# Fitting an antibody to the ribosomal silencing factor RsfS

The starting design is an antibody Fv, a paired heavy-chain and light-chain variable domain, set against RsfS from Gammaproteobacteria. Its heavy chain makes most of the contacts, meeting aromatic and acidic side chains, while its light chain rests against a helix. Every structure and outcome here is a model's prediction, plausible but never checked by experiment.

Target sequence: MKSIEPLNICIQALNDLKAQNLLTLDISKSSNFSDWFVIATATSDRHAKAIASNVVEELKNNNVEIIGVEGKEESEWILIDSGEVVINIMLDETRSFYDLESLWGAEMSSSISSDEI

Starting antibody: VH: EVQLQQPGPVLVKPGASVRMSCKASGYTIRGYDMNWVKQSHGKSLEWIGIIFFIISGAKYNQKFKGKATLTVDTSSSTAYMELNSLTSEDSAVYYCTRQDFKYAGGLRLAYWGQGTSVTVSS VL: DVVLTQTPLSLPVNIGDQASISCKSTKSLVSSRGKNLLDWYLQKPGQSPQLLIYLASNRASGVPDRFSGSGSGTDFTLKISRVEAEDLGVYYCFQTGDGITFGSGTKLEIK

Backbone model:
């Protein structure tokens, strides 16, 4: 029997409301607390709030515990911590400013190079 | 309530290294950042870098690349900064600081530790 | 690198005076969404910096309405309508528009 995965719930909820430029990072090897770090772009404050509400609702409907939600009121960066999956809904300029995916890519690249030597 | 606890003053010799801590409490740290800021006597504040707890990834001010190393220990809710090859120019107060997501855009450094004073003397 | 220049470097005042502090940037701080990425911090004597104003004109939580920020692009101003003793300290502007930079600082002190 296949089980419902928190990641699949989050991706579906993001896509249902047309979140853009979804990036899913497997952080299970470098984090003891989460398996997935998801980054998505919203086109406006209202769009970000709508996406976040849908993700929270779908996680609750599937009995996934939500540890915390940050940034809902200002909505340039909304973080949803669901334990195994951490979801980041960001406006485009905020996403470019933090550039979180490049921090991850740089560390993984360095680690792989070390192992080869 | 959010608290960032930093150690008291340290005196170190030129050429040594120092590692200082920033222990966070009053919130769930997993999805958050920690920034470090230098304040030299008689000079302005300088942003050193940012590290994110969940991904352990750091970004540095170009001026501090090679001087500062940022790390985190999520299990103890502690961020660390190490300064190497200390000189008198490194004598300063060093703050850890975290943004507040309720303020839109950029870095909104709303939560500050009390600072650690580092004195480098011969 | 963006340089933030504050004037004056020292601003002596009497309690109850109006105070005005300038911050000028070597580059425009307007984001692609039209927001001015300039903030103001206050560092009171013996304390850590505290956020006062974000995005040029918005007061942070708990900041009294005697503080107001204005300006756009490269020229920004912080005003205090009636200085109180608790307002004394060093004021810094801070930008994230191109890199991350603090201003030179302005010390507000009693005459």
């Amino acid at each position: 029997m296949k089980s419902i995965e928190p990641l699949n719930i989050c991706i579906q909820a993001l896509n249902d409301l047309k979140a853009q430029n979804l990036l899913t990072l497997d952080i299970s090897k470098s984090s003891n607390f989460s398996d997935w770090f998801v980054i998505a772009t919203a086109t406006s404050d209202r769009h970000a709030k709508a996406i976040a509400s849908n993700v929270v609702e779908e996680l609750k409907n599937n009995n996934v515990e939500i540890i915390g939600v940050e940034g809902k009121e200002e909505s340039e960066w909304i973080l949803i911590d669901s334990g195994e999956v951490v979801i980041n809904i960001m406006l485009d300029e905020t996403r470019s400013f933090y550039d979180l995916e490049s921090l991850w890519g740089a560390e993984m690249s360095s680690s792989i190079s070390s192992d080869e030597i | 309530e959010v608290q960032l606890q930093q150690p008291g003053p340290v005196l170190v010799k030129p050429g040594a290294s120092v590692r200082m801590s920033c222990k966070a409490s009053g919130y769930t740290i997993r999805g958050y950042d920690m920034n470090w800021v230098k304040q030299s006597h008689g000079k302005s504040l300088e942003w050193i870098g940012i590290i994110f707890f969940i991904i352990s990834g750091a970004k540095y001010n170009q001026k501090f690349k090679g001087k500062a190393t940022l790390t985190v220990d999520t299990s103890s809710s502690t961020a660390y900064m190490e300064l190497n090859s200390l000189t008198s120019e490194d004598s300063a107060v060093y703050y850890c600081t975290r943004q507040d997501f309720k303020y839109a855009g950029g870095l909104r450094l709303a939560y500050w530790g009390q600072g650690t004073s580092v004195t480098v003397s011969s | 690198d963006v340089v933030l220049t504050q004037t004056p470097l020292s601003l002596p005042v009497n309690i109850g005076d109006q105070a005005s502090i300038s911050c000028k940037s070597t580059k425009s701080l307007v984001s692609s969404r039209g927001k001015n990425l300039l903030d103001w911090y206050l560092q009171k004597p013996g304390q850590s910096p505290q956020l006062l104003i974000y995005l040029a004109s918005n007061r942070a939580s708990g900041v009294p309405d005697r503080f107001s920020g204005s300006g756009s692009g490269t020229d920004f101003t912080l005003k205090i309508s009636r200085v109180e003793a608790e307002d004394l300290g060093v004021y810094y502007c801070f930008q994230t528009g191109d890199g991350i930079t603090f201003g030179s600082g302005t010390k507000l002190e009693i005459k």

Numbering runs sequentially along each chain, without an antibody numbering scheme. Heavy-chain F52, I54, I55, F101 and L107 cover a hydrophobic surface that includes target F37, W77, F97 and Y98. Heavy-chain R30 pairs with target D81, and light-chain S31 and S32 hydrogen-bond to target E93. Each new design is made from the best so far, the incumbent, and compared with it.

## The heavy-chain CDR-H1 and CDR-H2 loops

Heavy-chain G57, in CDR-H2, only grazes target L103. Is G to H at position 57 worth making? Probably not: binding is predicted to fall sharply. The model cannot place this antibody with confidence, so there are no new contacts to interpret. The loop may need glycine's small size or backbone freedom.

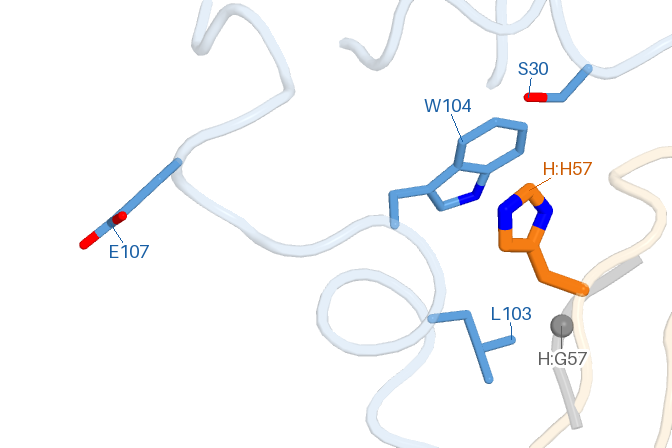
G to H at heavy-chain position 57 near target S30, L103, W104 and E107, with the old side chain gray, the new one orange and target residues blue. Only one of the repeated predictions is pictured each time, with dashes for its possible hydrogen bonds; a bond that most other predictions lack is treated as absent in the text.

Heavy-chain R30, in CDR-H1, forms a salt bridge with target D81, hydrogen-bonds to S34 and the G83 backbone, and touches F33. Heavy-chain Q99, in CDR-H3, lies against target Y98 and hydrogen-bonds to it. With R to G at position 30 and Q to I at position 99, does the antibody hold on any differently? Yes, its predicted hold is far weaker. The glycine only brushes target L79, and the isoleucine target Y98. Neither side chain can hydrogen-bond, which likely matters, though the blame cannot be divided.

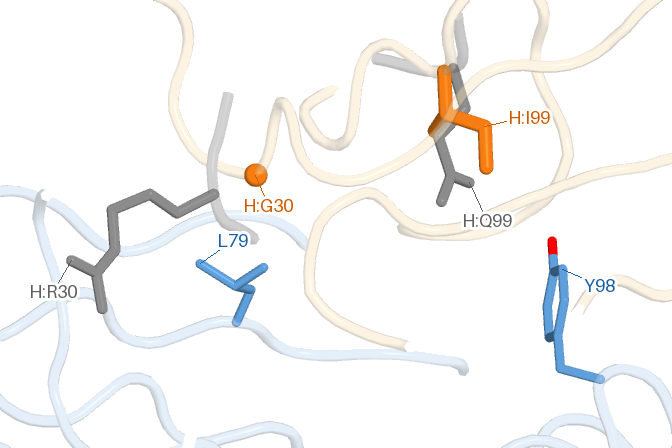
R to G at heavy-chain position 30 and Q to I at 99, with target L79 and Y98 and the old binder laid onto the new pose.

Heavy-chain I54 and I55, in CDR-H2, both rest on target F37. What would you expect from I to P at position 54 together with I to T at position 55? Weaker binding is predicted. The proline skims target S30, S31 and W104, while the threonine touches and hydrogen-bonds to W104. That apparently does not repay the lost hydrophobic cover over F37.

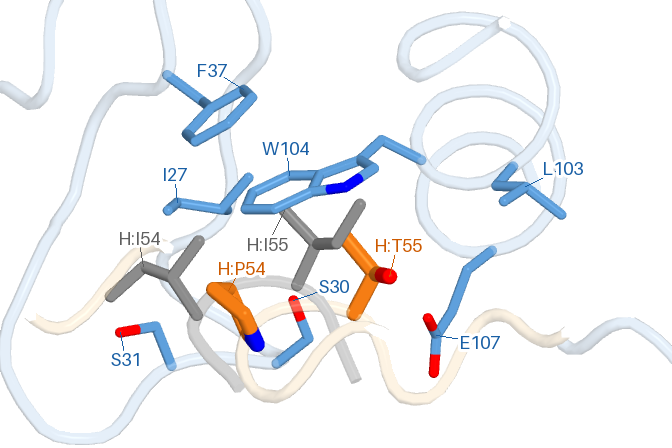
I to P at heavy-chain position 54 and I to T at 55, among target residues including S30, S31, F37 and W104.

Heavy-chain I29, in CDR-H1, has no lasting contact with the target. Is I to S at position 29 expected to enhance or reduce affinity? It is expected to enhance it, and this design becomes the incumbent. The serine meets target E70, and heavy-chain S75 reaches target F33. A small polar residue plausibly suits the acidic neighbor, even though heavy-chain Y32 loses its hydrogen bond to E70 and light-chain K35 its salt bridge to target E76.

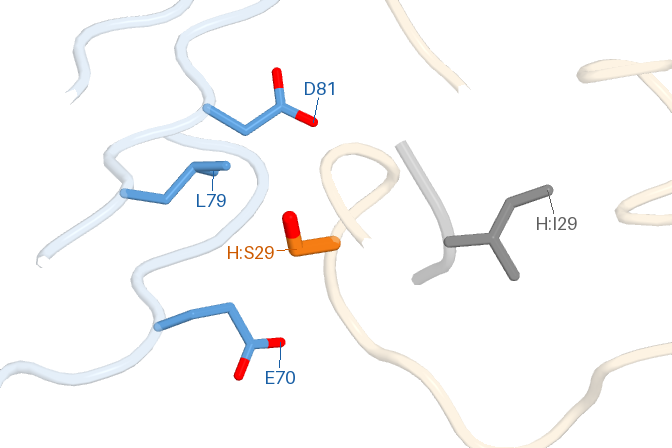
I to S at heavy-chain position 29, with target E70, L79 and D81 and the old binder laid onto the new pose.

## The light-chain CDR-L1 loop at target E93

Light-chain S31 hydrogen-bonds to target E93. Is S to T at position 31 worthwhile? Probably not, as predicted binding drops. The threonine touches E93 without the hydrogen bond, perhaps because its methyl group turns the hydroxyl away. The design falls behind even though light-chain R33 gains a bond to the target T43 backbone and the K35 salt bridge returns.

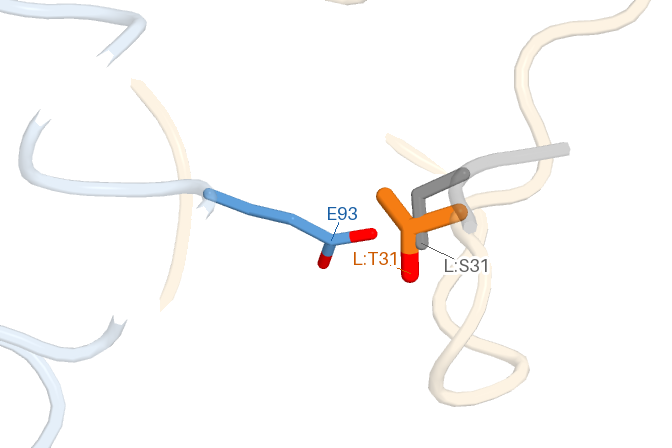
S to T at light-chain position 31, beside target E93.

Light-chain S32 bonds to target E93 through both backbone and side chain. Light-chain R33 touches E93 and forms a salt bridge with target E76. If we swap in S to G at position 32 and R to K at position 33, does the grip change? Yes, it loosens in the model. Both new residues bond to E93 through their backbones, but the serine hydroxyl and the arginine's salt bridge are gone. Either loss could be responsible.

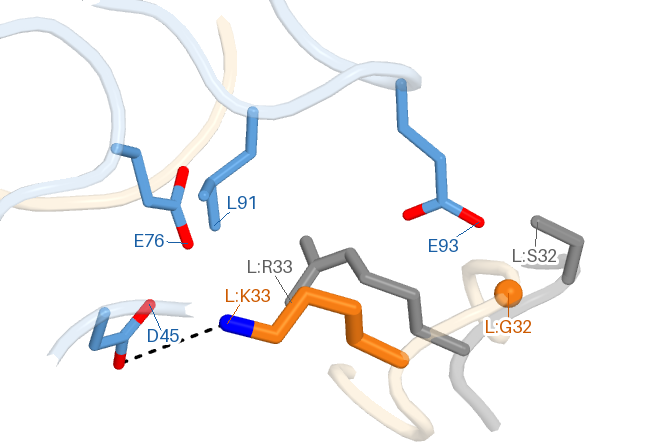
S to G at light-chain position 32 and R to K at 33, with target D45, E76, L91 and E93.

## The heavy chain along the target's helices

Heavy-chain G105, in CDR-H3, makes a backbone hydrogen bond to target E76. What, if anything, should G to A at position 105 do to binding? Probably nothing, by the prediction, so the incumbent stays. The alanine lightly touches target E76, T94 and Y98. The E76 bond goes, as does light-chain S31's bond to E93, but heavy-chain L107 gains a backbone bond to Y98, which may compensate.

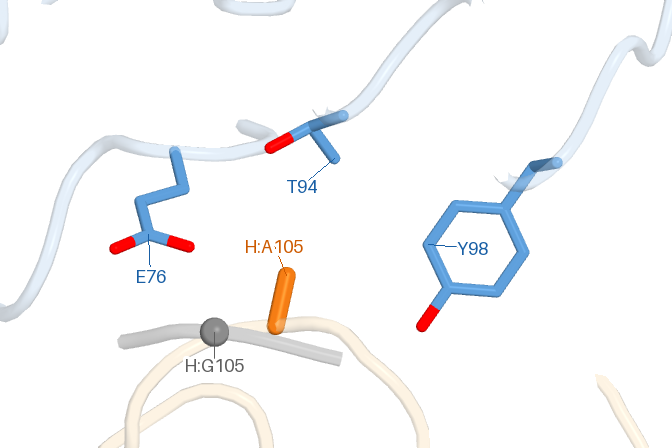
G to A at heavy-chain position 105, with target E76, T94 and Y98.

Heavy-chain A58, in CDR-H2, just reaches target L103. Would A to I at position 58 raise or lower affinity? It is expected to lower it. The isoleucine makes only glancing contact with target L103 and S114, and heavy-chain S29 leaves target E70. The extra bulk may nudge the antibody without finding a pocket.

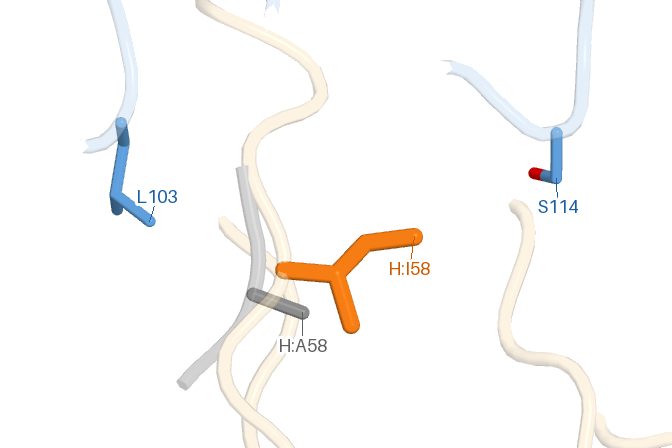
A to I at heavy-chain position 58, with target L103 and S114.

Heavy-chain L107, in CDR-H3, nestles against target F97 and Y98. Is L to Y at position 107 a good trade? Probably not; binding is predicted to decline. The tyrosine keeps both neighbors and adds a backbone bond to Y98, but the antibody shifts. Heavy-chain G105 loses target E76, and light-chain T96 loses F97. The ring is likely too large for the space leucine fills.

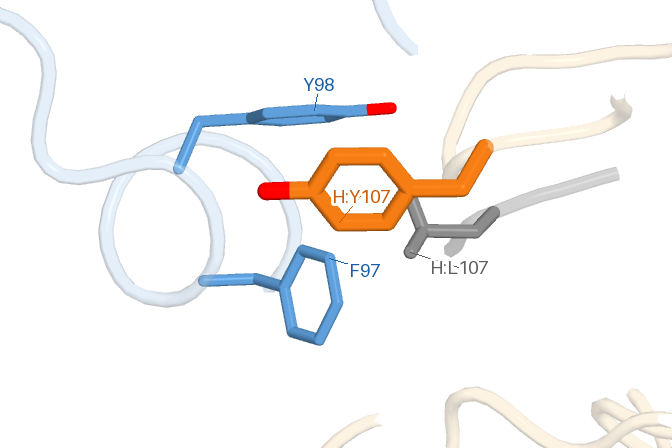
L to Y at heavy-chain position 107, against target F97 and Y98.

Next door, heavy-chain G106 offers only a backbone hydrogen bond to target Y98. With G to L at position 106, does the antibody hold on differently? Yes, it is predicted to hold on better, and this design is the new incumbent. The leucine lies across target T94, F97 and Y98, while heavy-chain L107 takes over the backbone bond. Heavy-chain I55 also reaches target W104, and the light-chain K35 salt bridge returns. The gain probably comes from covering hydrophobic surface that glycine leaves open.

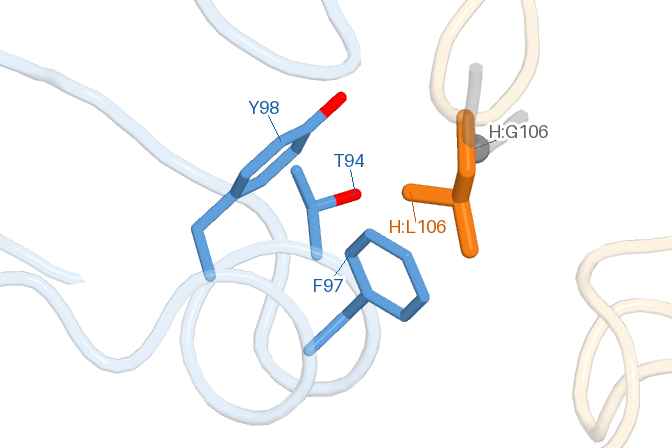
G to L at heavy-chain position 106, with target T94, F97 and Y98.

## Loops facing the target's strands and acidic rim

Heavy-chain R30 now bonds to target S34, D81 and the G83 backbone, with its D81 salt bridge intact. What would you expect of R to H at position 30? Little change in binding is predicted, and arginine stays. The histidine hydrogen-bonds to D81 through backbone and side chain and leans on target F33. This suggests that a polar partner for D81 can serve without a salt bridge.

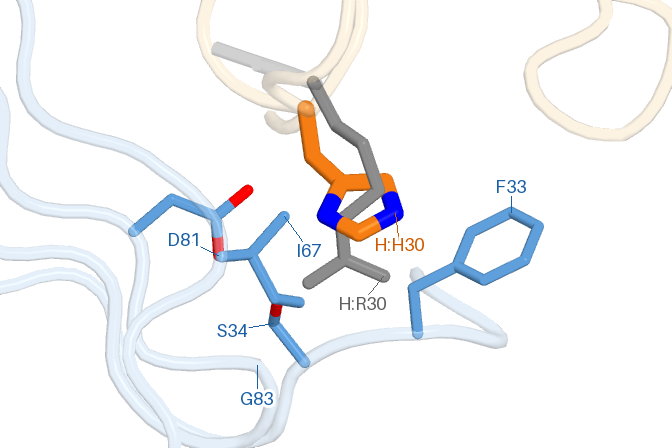
R to H at heavy-chain position 30, with target F33, S34, I67, D81 and G83.

Heavy-chain Y103, in CDR-H3, hardly touches target E74. Is Y to L at position 103 likely to enhance or reduce affinity? Neither is expected, so the tyrosine remains. The leucine is just as peripheral. Heavy-chain K59 gains a salt bridge with target D99 while light-chain K35 loses its own with E76, possibly an even exchange.

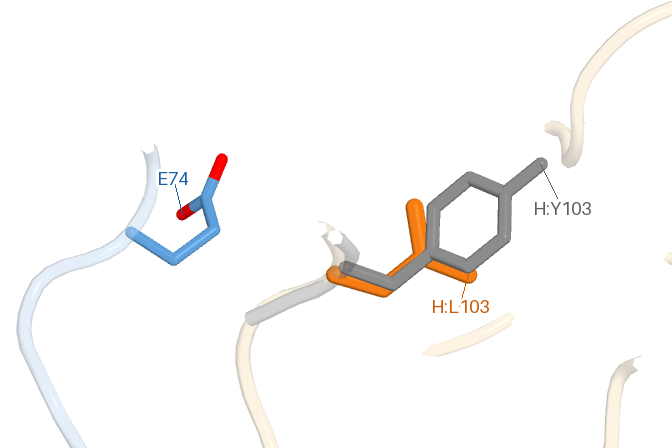
Y to L at heavy-chain position 103, near target E74.

Heavy-chain F53, in CDR-H2, makes no consistent target contact, while light-chain I100, in CDR-L3, sits against target F97 and I117. Are F to Y at heavy-chain position 53 and I to Y at light-chain position 100 worth making together? Probably not: a large loss of binding is predicted. Heavy-chain Y53 stays out of contact, and light-chain Y100 keeps only F97. Heavy-chain A104, G105 and L107 lose contacts with target E74, E76 and Y98, respectively. Crowding beside F97 could displace CDR-H3, but neither mutation is tested alone.

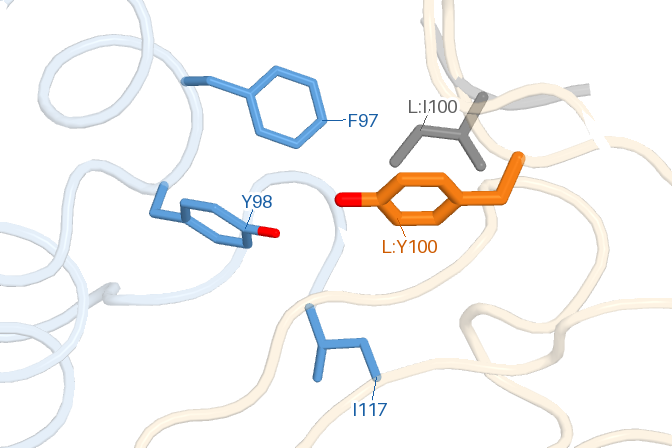
I to Y at light-chain position 100, with target F97, Y98 and I117.

Heavy-chain T28, in CDR-H1, brushes target I67, and heavy-chain A104, in CDR-H3, rests against target E74. Do T to N at position 28 and A to T at position 104 alter the hold? Not really; the model finds it much the same, and the incumbent stands. The asparagine has no persistent partner, while the threonine touches target E74 and E76. Contact with these acids without a new hydrogen bond may add little.

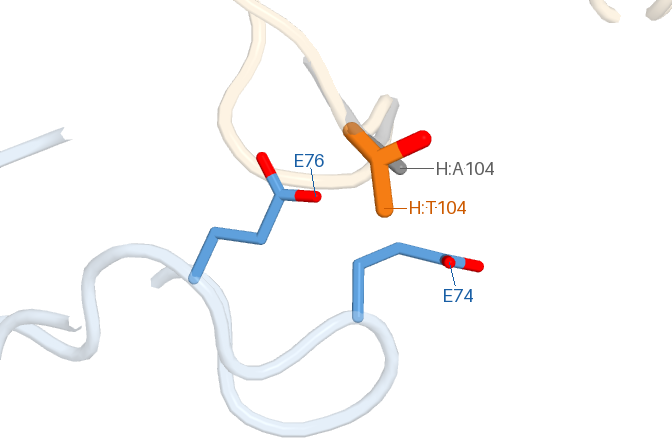
A to T at heavy-chain position 104, with target E74 and E76.

In the incumbent, neither heavy-chain Y32, in CDR-H1, nor heavy-chain D100, in CDR-H3, keeps contact with the target. What should Y to I at position 32 and D to N at position 100 do to binding? They are predicted to strengthen it, and both are kept. The isoleucine settles against target E70, W77 and L79, while the asparagine remains out of contact. Heavy-chain K102 reaches target E73, and heavy-chain A104 gains a backbone bond to target E74. Better hydrophobic fit and less negative charge near an acidic surface could both help, and their shares are unknown.

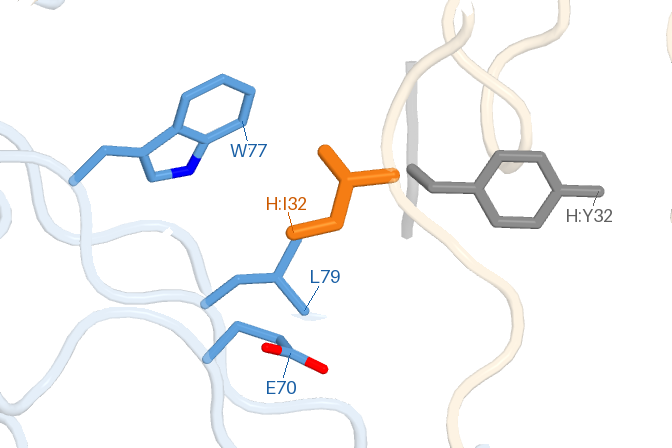
Y to I at heavy-chain position 32, with target E70, W77 and L79.

## What RsfS wants from a binder

The best design carries the heavy-chain mutations I to S at position 29, Y to I at 32, D to N at 100 and G to L at 106. Its predicted binding is far better than the starting design's, and its interface is modelled with confidence.

Best antibody: VH: EVQLQQPGPVLVKPGASVRMSCKASGYTSRGIDMNWVKQSHGKSLEWIGIIFFIISGAKYNQKFKGKATLTVDTSSSTAYMELNSLTSEDSAVYYCTRQNFKYAGLLRLAYWGQGTSVTVSS VL: DVVLTQTPLSLPVNIGDQASISCKSTKSLVSSRGKNLLDWYLQKPGQSPQLLIYLASNRASGVPDRFSGSGSGTDFTLKISRVEAEDLGVYYCFQTGDGITFGSGTKLEIK

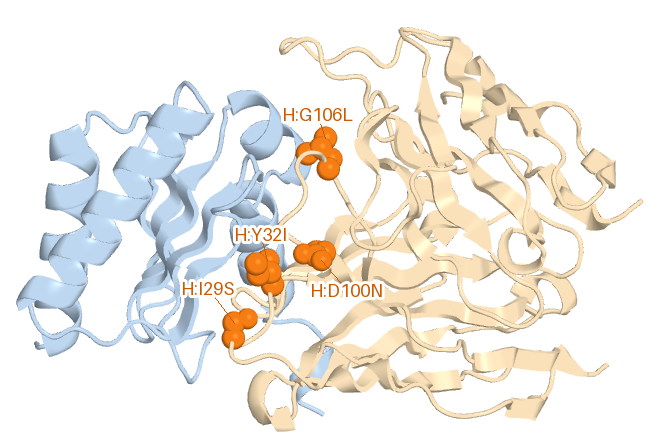
The whole final complex, with the target pale blue, the antibody pale orange and side chains that differ from the start as orange spheres.

The predictions favor closely fitted hydrophobic cover for the target's aromatic residues. Heavy-chain L106 and L107 lie over target F97 and Y98, with light-chain I100 also on F97. Heavy-chain I32, F52 and F101 meet target W77, and heavy-chain I54 and I55 cover target F37.

Around that core, they favor hydrogen-bonding partners: heavy-chain serine at 29 for target E70, arginine or histidine at 30 for target D81, glutamine at 99 for target Y98, and light-chain serines for target E93. The light-chain K35 salt bridge is a poor guide, since it appears in designs predicted to bind both better and worse.

The predictions argue against added bulk at heavy-chain positions 57, 58 and 107, and against threonine at light-chain position 31. Less certainly, because the mutations come in pairs, they also disfavor tyrosine at light-chain position 100, uncovering target F37, and stripping the polar side chains from heavy-chain positions 30 and 99.